# Designing a minibinder against a bacterial YdhG-like protein

The chosen site on this bacterial YdhG-like domain-containing protein poses a problem of mixed chemistry. Its strands expose aromatic and aliphatic side chains, while the neighbouring loops are rich in lysine. A binder must cover the nonpolar surface without stranding the charges around it. All structures and binding changes described here are computed predictions, not experimental observations.

Target sequence: MRTIETYGQFHEILIDATPPVQDLAFELRTLIQEVYPDVVEVPWPRQRITGFGIGPKKMSEHFCYIAVHRHHINLGFNHGGCLDDPTGLLGGEGKKFRHIKLATPDDIDHGALRQLLEIALYERRAALS

Starting 63-residue minibinder: NMTKKEKEFERQLKIVEKVFKKKGVKATKEEIEEMANNYIIFSEEMSDEDLEELLLGAVSGLQ

Folding the sequences together gives this model.
């Protein structure tokens, strides 16, 4: 994983989050890195978001992001509106953006979430080719 | 005369306020400003309609 720290570091996005939410953020970041070891991460600490992509561009190259709130995380999908969602994980009604609300580690179905992250990655690879 | 950054943040604030009203969520000024700041990185890339839809999803995640 390559982290571009122009705006700051990943751990800074957690500053106002509860310890369970901090743990959840690290767990999700690890899962994303396992799905795509060469992923490019761009943290935005002032916004409490870190984005993940094939490259650094937040819309054209990113396929997901972690948005950290005090008591939960939104795992967002920048292009979620066109993703296959075989287990029905995605929420939201936007044309492009979808998300999953996660509050505790028990909210993570690793197999289903890994599958969705792979779908999102392949969608972005196809769009950029 | 506002700067480009001030205009973008004001645009975001107005959309956040609209979203909170649609969801029936009572929010302080500080909560509205926090939500606007959290998602501002996407605002310049999106139409008002798409941004409203993004923020509707984000507020639903808070409930």
């Amino acid at each position: 994983m390559r982290t571009i720290e122009t705006y700051g570091q990943f751990h800074e996005i957690l500053i106002d989050a509860t310890p369970p939410v901090q743990d959840l953020a690290f767990e999700l970041r690890t899962l994303i890195q396992e799905v795509y070891p060469d992923v490019v991460e761009v943290p935005w600490p002032r916004q409490r978001i870190t984005g993940f992509g094939i490259g650094p561009k937040k819309m054209s190259e990113h396929f997901c992001y972690i948005a950290v709130h005090r008591h939960h995380i939104n795992l967002g999908f920048n292009h979620g509106g066109c993703l296959d969602d075989p287990t029905g994980l995605l929420g939201g009604e936007g044309k492009k953006f979808r998300h999953i609300k996660l509050a505790t580690p028990d909210d993570i179905d690793h197999g289903a979430l890994r599958q969705l992250l792979e779908i999102a990655l392949y969608e972005r690879r196809a769009a950029l080719s | 005369n506002m700067t480009k950054k001030e205009k973008e943040f004001e645009r975001q604030l107005k959309i956040v306020e609209k979203v909170f009203k649609k969801k029936g969520v009572k929010a302080t000024k500080e909560e509205i400003e926090e939500m606007a700041n959290n998602y501002i990185i996407f605002s310049e890339e999106m139409s008002d309609e798409d941004l409203e839809e993004l923020l509707l999803g984000a507020v639903s995640g808070l409930q």

The binder meets the site with its second and third helices and the loop between them. Each design is built from the current lead and compared with it.

## The target's Phe97 face and Lys58 loop

The first replacement is G57I, in binder helix 3, where Gly57 only grazes the target's His99. If it is made, binding is likely to be better. Ile57 rests against target Phe97 and His99, probably covering surface that glycine leaves bare. Helix 2 also adjusts: binder Glu45 gains a hydrogen bond to the backbone of target Lys58, while binder Ile41 loses one. This design becomes the current lead.

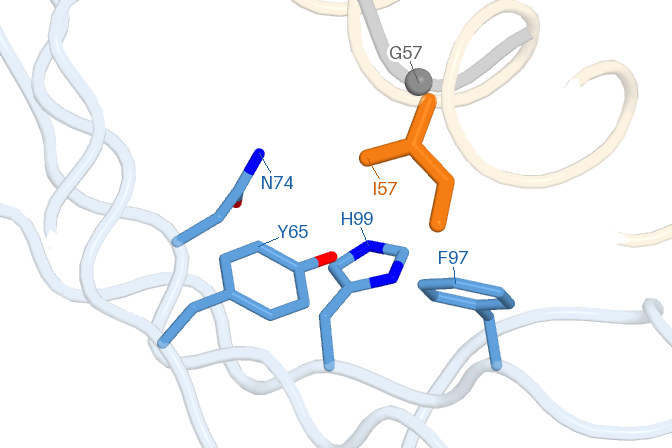
G57I near target Tyr65, Asn74, Phe97 and His99, with the old binder laid onto the new pose, the old side chain gray, the new one orange and target residues blue. Each close-up shows one of several predicted models, with close polar atoms joined by dashes; only those that persist from model to model count as bonds in the text.

The next design combines Y39K and E45K in helix 2. Binder Tyr39 touches target Gln47, and binder Glu45 lies against target Lys57 and Lys58, forming a salt bridge with the latter. Bearing these substitutions, the binder is predicted to bind less strongly, and they are dropped. The pose shifts, leaving Lys39 brushing target Tyr7 and Lys45 without a stable partner. Charge reversal beside the target's lysines is a plausible cause, although the two replacements cannot be separated.

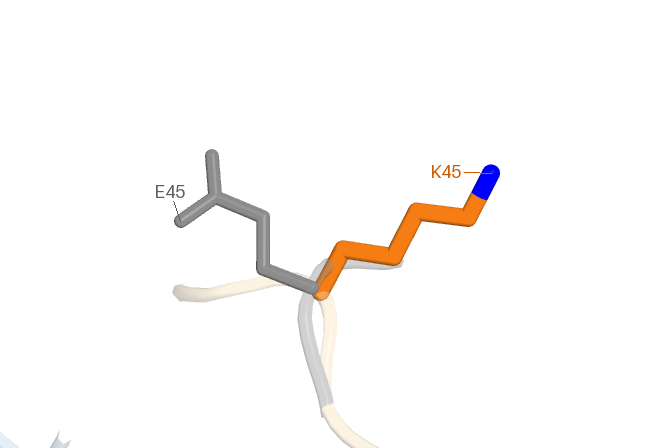
E45K, with the old binder laid onto the new pose and no target residue near enough to draw.

In helix 3, L54F replaces a leucine that contacts target Phe97. If it were made, binding would probably be improved. Phe54 keeps that contact and reaches target Ile49 and Tyr65, suggesting that the larger ring fills this hydrophobic patch more completely. Binder Met46 also settles against target Phe97. The replacement joins the current lead.

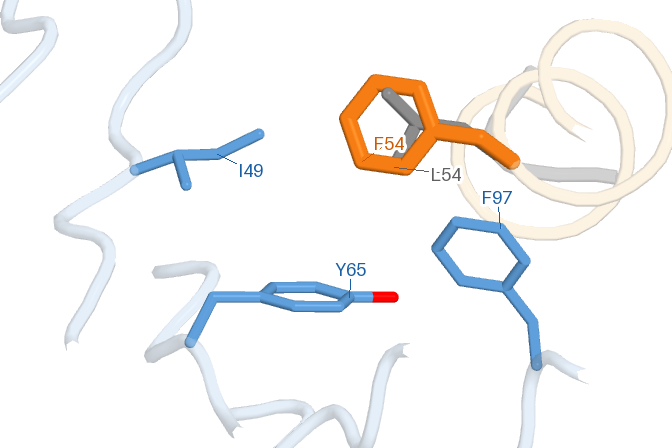
L54F with target Ile49, Tyr65 and Phe97.

E53K alters the preceding position. Binder Glu53 lies along target Gly94, Lys95 and Phe97, and hydrogen-bonds to the backbone from Lys95 to Phe97. If the replacement is made, the binder is expected to bind far worse, so it is rejected. No reliable pose emerges. A carboxylate can accept hydrogen bonds from backbone amides, whereas lysine cannot and would probably be repelled by this positive loop.

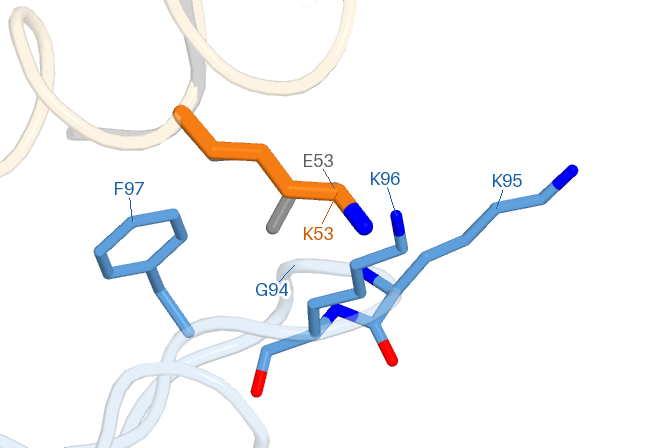
E53K, laid onto the earlier design's pose, with target Gly94, Lys95, Lys96 and Phe97.

Y39R and E45D return to binder Tyr39, against target Gln47, and binder Glu45, which engages both the charge and the backbone of target Lys58. If both are made, binding is likely to be much poorer, and the current lead stands. The complex cannot be modelled with confidence. Aspartate keeps the charge but may lack the reach, while arginine adds positive charge near an already basic surface; either could be responsible.

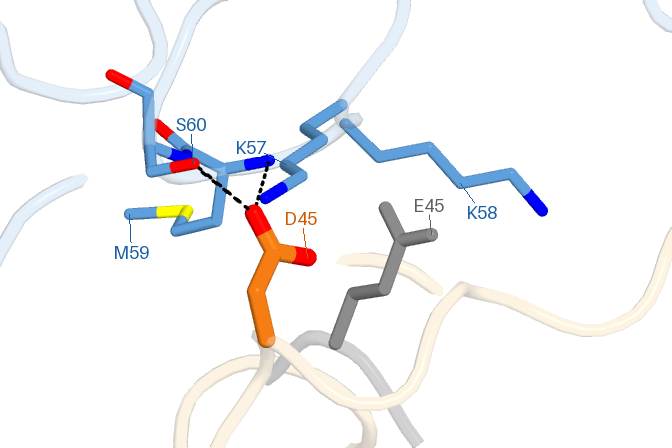
E45D with target Lys57, Lys58, Met59 and Ser60.

## From the target's Trp44 to its Lys96

F42M replaces a helix 2 ring that contacts target Trp44, Gln47 and Lys58. Bearing this substitution, the binder is computed to bind much less strongly, and it is discarded. Met42 still touches target Trp44 and Lys58 and now meets Ile49, but the contacts of binder Met46 with target Phe97 and binder Asp50 with target Met59 disappear. A rigid, flat ring may seat this region in a way that a flexible chain cannot.

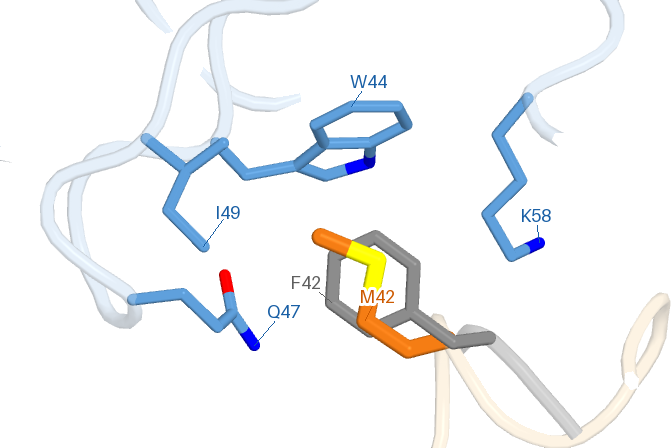
F42M with target Trp44, Gln47, Ile49 and Lys58.

Y39F removes the hydroxyl from binder Tyr39, which leans on target Gln47. If it were made, binding would probably be about the same. Phe39 makes the same contact, so the hydroxyl appears to contribute little. The current lead keeps its tyrosine.

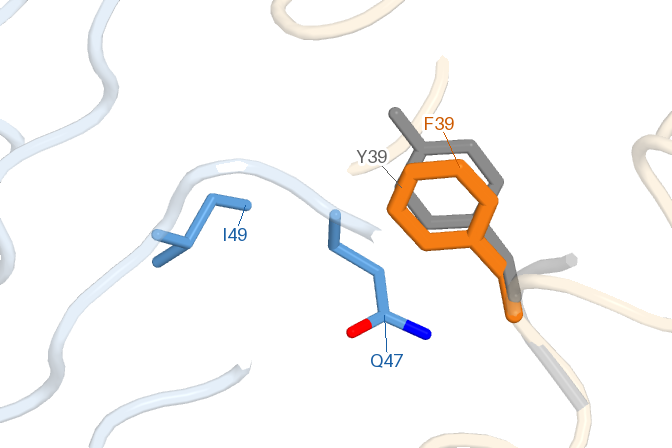
Y39F with target Gln47 and Ile49.

D50V and E53M together replace two acids of helix 3. Binder Asp50 touches target Met59 and forms a salt bridge with Lys96, while binder Glu53 holds the backbone of the Lys96 loop. If both are made, the binder is expected to bind far worse, and neither is retained. The prediction yields no dependable pose. Nonpolar side chains presumably leave the loop's charge and amides unsatisfied, though the share of each replacement is unknown.

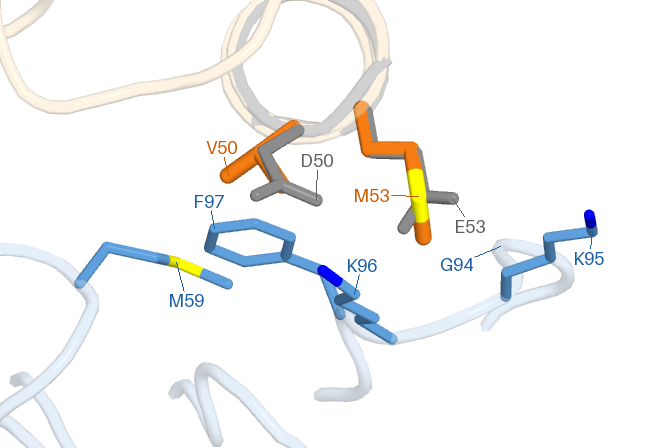
E53M and D50V, laid onto the earlier design's pose, with target Met59 and Gly94 to Phe97.

D50L is then paired with I57V, changing the binder's partner for target Met59 and Lys96 as well as the isoleucine against target Phe97 and His99. If these are made, binding is likely to be much poorer, so the current lead remains. Leu50 touches target Lys96 and Phe97 but cannot form the salt bridge, and the shorter Val57 retains only His99. Both losses may contribute.

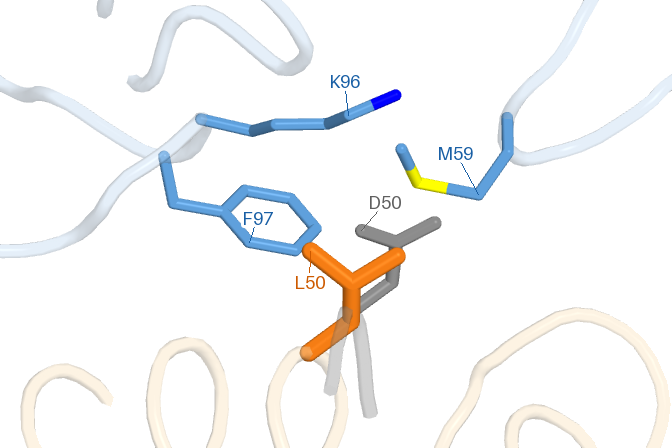
D50L with target Met59, Lys96 and Phe97.

## The target's Ile49 strand and Arg46 helix

A58I enlarges a helix 3 alanine that has no persistent contact with the target. Bearing this substitution, the binder is predicted to bind more strongly, and it becomes the current lead. Ile58 only just reaches target Ile49. It may extend the nonpolar surface beside binder Phe54, but so light a contact does not fully explain the gain.

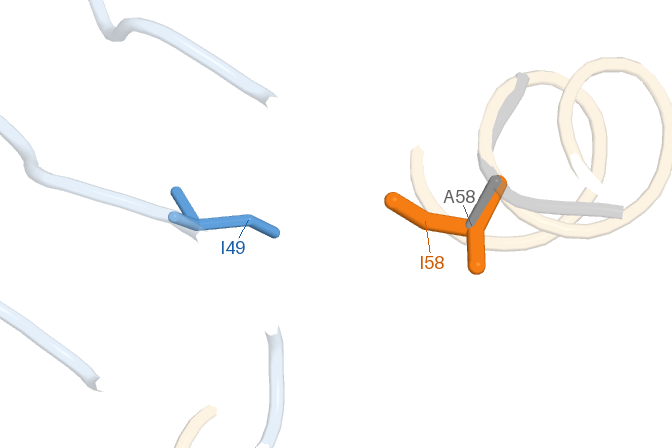
A58I with target Ile49.

Y39W and F54E change binder Tyr39, against target Gln47, and binder Phe54, against target Ile49, Tyr65 and Phe97. If they were made, binding would probably be severely compromised, and the pair is set aside. No trustworthy pose is found. Placing a carboxylate in the hydrophobic patch is the likelier cause, although the bulk of tryptophan is not tested separately.

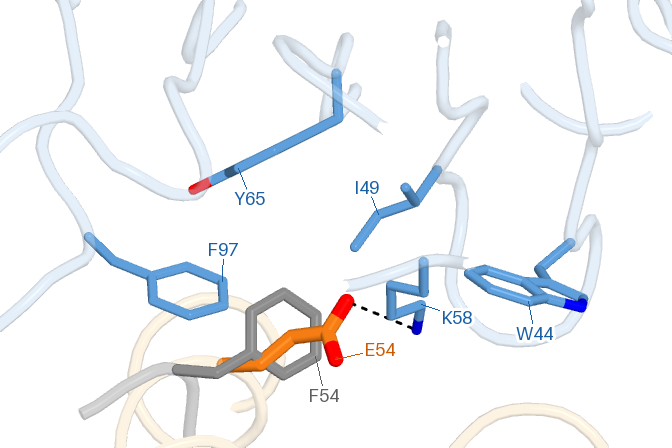
F54E with target Trp44, Ile49, Lys58, Tyr65 and Phe97.

N38Y and I41V both lie in helix 2. Binder Asn38 touches target Arg46 and hydrogen-bonds to Gln47 through its own backbone; binder Ile41 contacts target Trp44 and Gln47 and makes a backbone hydrogen bond to Lys58. If both are made, the binder is expected to bind worse, leaving the current lead in place. Tyr38 adds packing on target Gln47 and a hydrogen bond to the Arg46 backbone, while Val41 touches target Tyr7 and Trp44. Further away, binder Met46 loses target Met59 and Phe97, and binder Ile57 loses His99. The pair may buy local contacts at the expense of the overall fit.

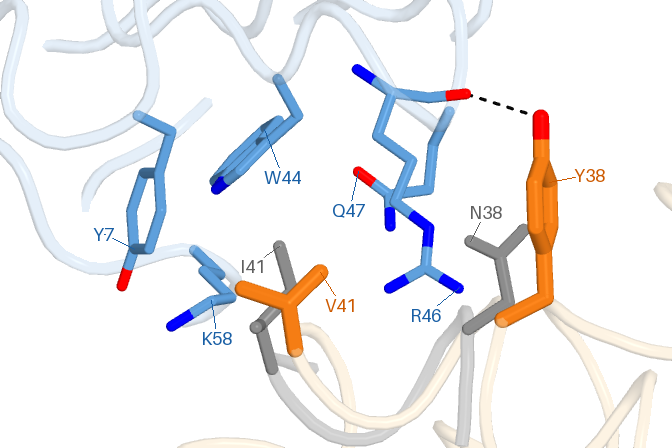
I41V and N38Y with target Tyr7, Trp44, Arg46, Gln47 and Lys58.

K5R exchanges basic residues in helix 1, where binder Lys5 has no lasting target contact. If it is made, binding is likely to be comparable, and it is not adopted. Arg5 finds no partner either. The backbone hydrogen bond from binder Ile41 to target Lys58 disappears without evident cost.

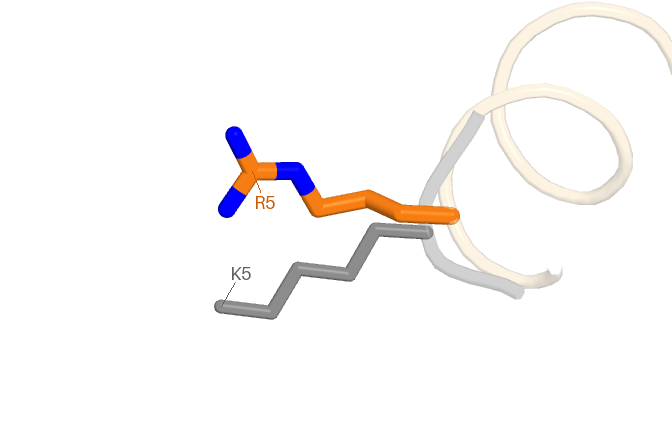
K5R, with no target residue near enough to draw.

N37D introduces an acid in helix 2, in place of an asparagine that does not regularly touch the target. Bearing this substitution, the binder is computed to bind with essentially unchanged strength, so Asn37 stays. Asp37 forms a salt bridge with target Arg46, while the Ile41 backbone bond is again lost. An ion pair at the rim may barely repay the cost of displacing water.

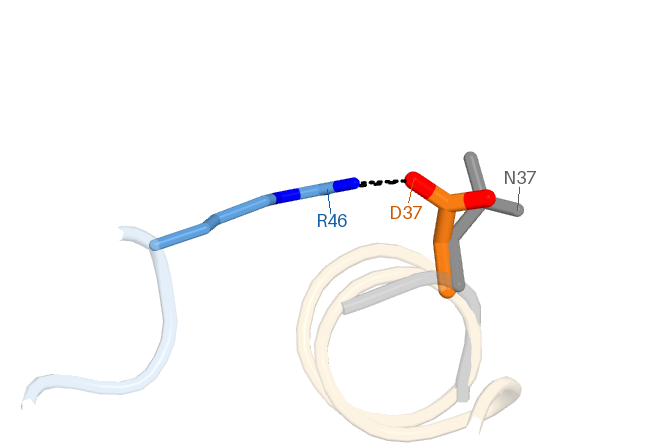
N37D with target Arg46.

## Across the site from the target's Lys95 to its Gln47

E49S replaces a helix 3 glutamate that lies against target Lys95 and forms a salt bridge with it. If it were made, binding would probably be little affected. Ser49 has no consistent contact, which suggests that this ion pair is dispensable. The current lead is unchanged.

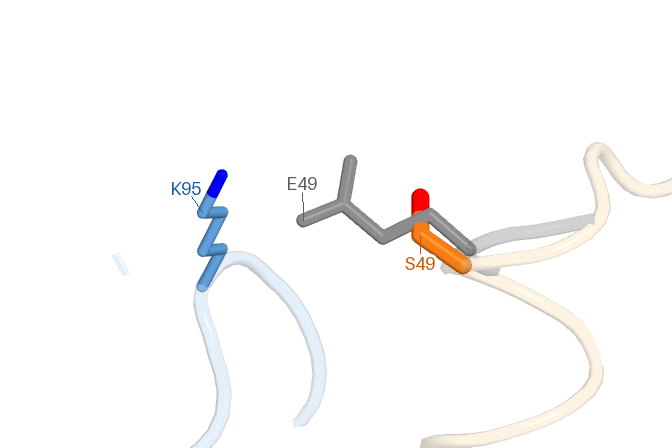
E49S with target Lys95.

F42H and D50V alter binder Phe42, now against target Trp44 and Lys58, and binder Asp50, against target Met59 and Lys96. If both are made, the binder is expected to bind far worse, and they are rejected. No well-defined pose results. A smaller, polar ring and a missing salt bridge could each do harm, in keeping with the earlier designs at these positions.

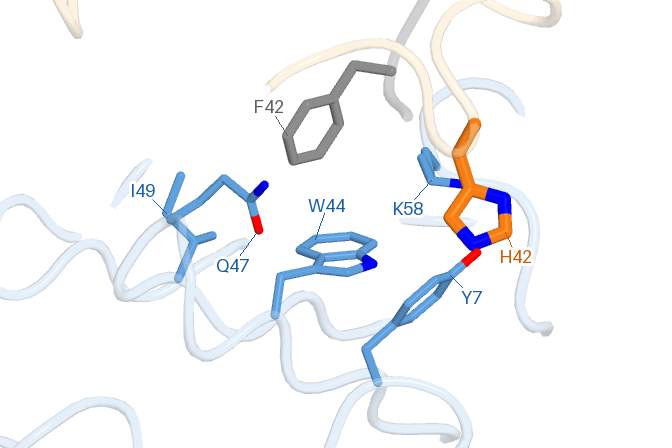
F42H, laid onto the earlier design's pose, with target Tyr7, Trp44, Gln47, Ile49 and Lys58.

N38L is combined with Y39F, at the binder positions that meet target Arg46 and Gln47. If both are made, binding is likely to be better, and both enter the current lead. Leu38 keeps the backbone hydrogen bond and rests on both target residues, Phe39 stays on Gln47, and binder Ile41 gains target Tyr7. Because Y39F alone made little difference in an earlier lead, leucine is the likelier contributor, perhaps by covering the aliphatic parts of these polar side chains.

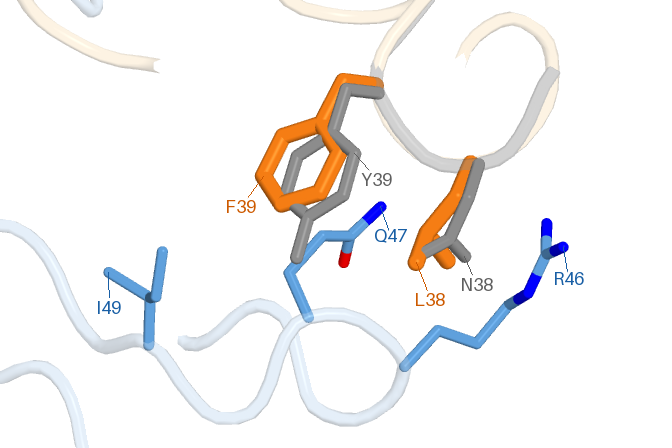
N38L and Y39F with target Arg46, Gln47 and Ile49.

K23L changes a helix 1 lysine that makes no sustained contact with the target. Bearing this substitution, the binder is predicted to bind about as strongly as before, and it is not kept. Leu23 likewise stays clear of the target, and a firmer contact between binder Ile58 and target Ile49 brings no evident benefit.

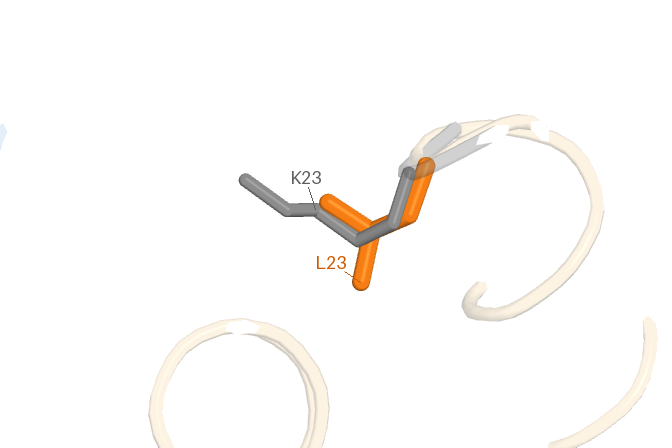
K23L, with no target residue near enough to draw.

## The interface as a whole

The best design carries N38L, Y39F, L54F, G57I and A58I. Its interface is modelled with confidence, and its predicted binding is far better than that of the starting binder.

Final sequence: NMTKKEKEFERQLKIVEKVFKKKGVKATKEEIEEMANLFIIFSEEMSDEDLEEFLLIIVSGLQ

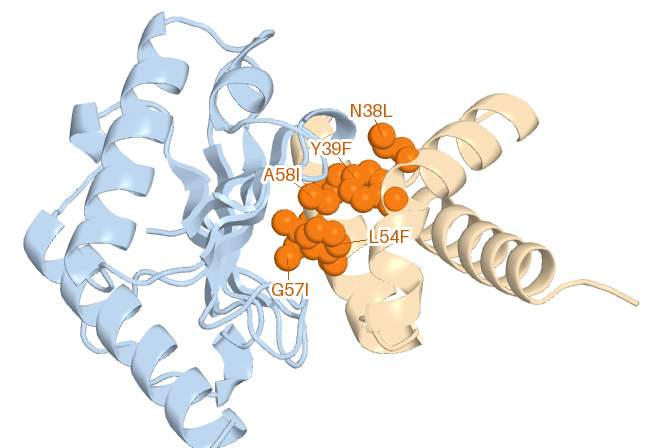
The final complex, with the target pale blue, the binder pale orange and side chains that differ from the start as orange spheres.

The predictions favor substantial hydrophobic side chains over the target's strands: phenylalanine at binder position 54 against Tyr65 and Phe97, isoleucine at 57 against Phe97 and His99, and isoleucine at 58 near Ile49. In binder helix 2, they favor Phe42 beside target Trp44 and Lys58, with Leu38 and a phenylalanine or tyrosine at 39 against the target's Arg46 helix.

The target's lysine loops appear to want well-placed acids. The clearest case is binder Glu53, which holds the backbone from target Lys95 to Phe97. Binder Glu45 at target Lys58 and binder Asp50 at target Lys96 also seem worth preserving, although each was changed only alongside another position. The binder's salt bridges to target Arg46 and Lys95, and the helix 1 positions tested, matter little in the models. The predictions disfavor positive or nonpolar replacements for the central acids, loss of the phenyl ring at binder position 42 and, more tentatively, a charge in the hydrophobic patch at 54.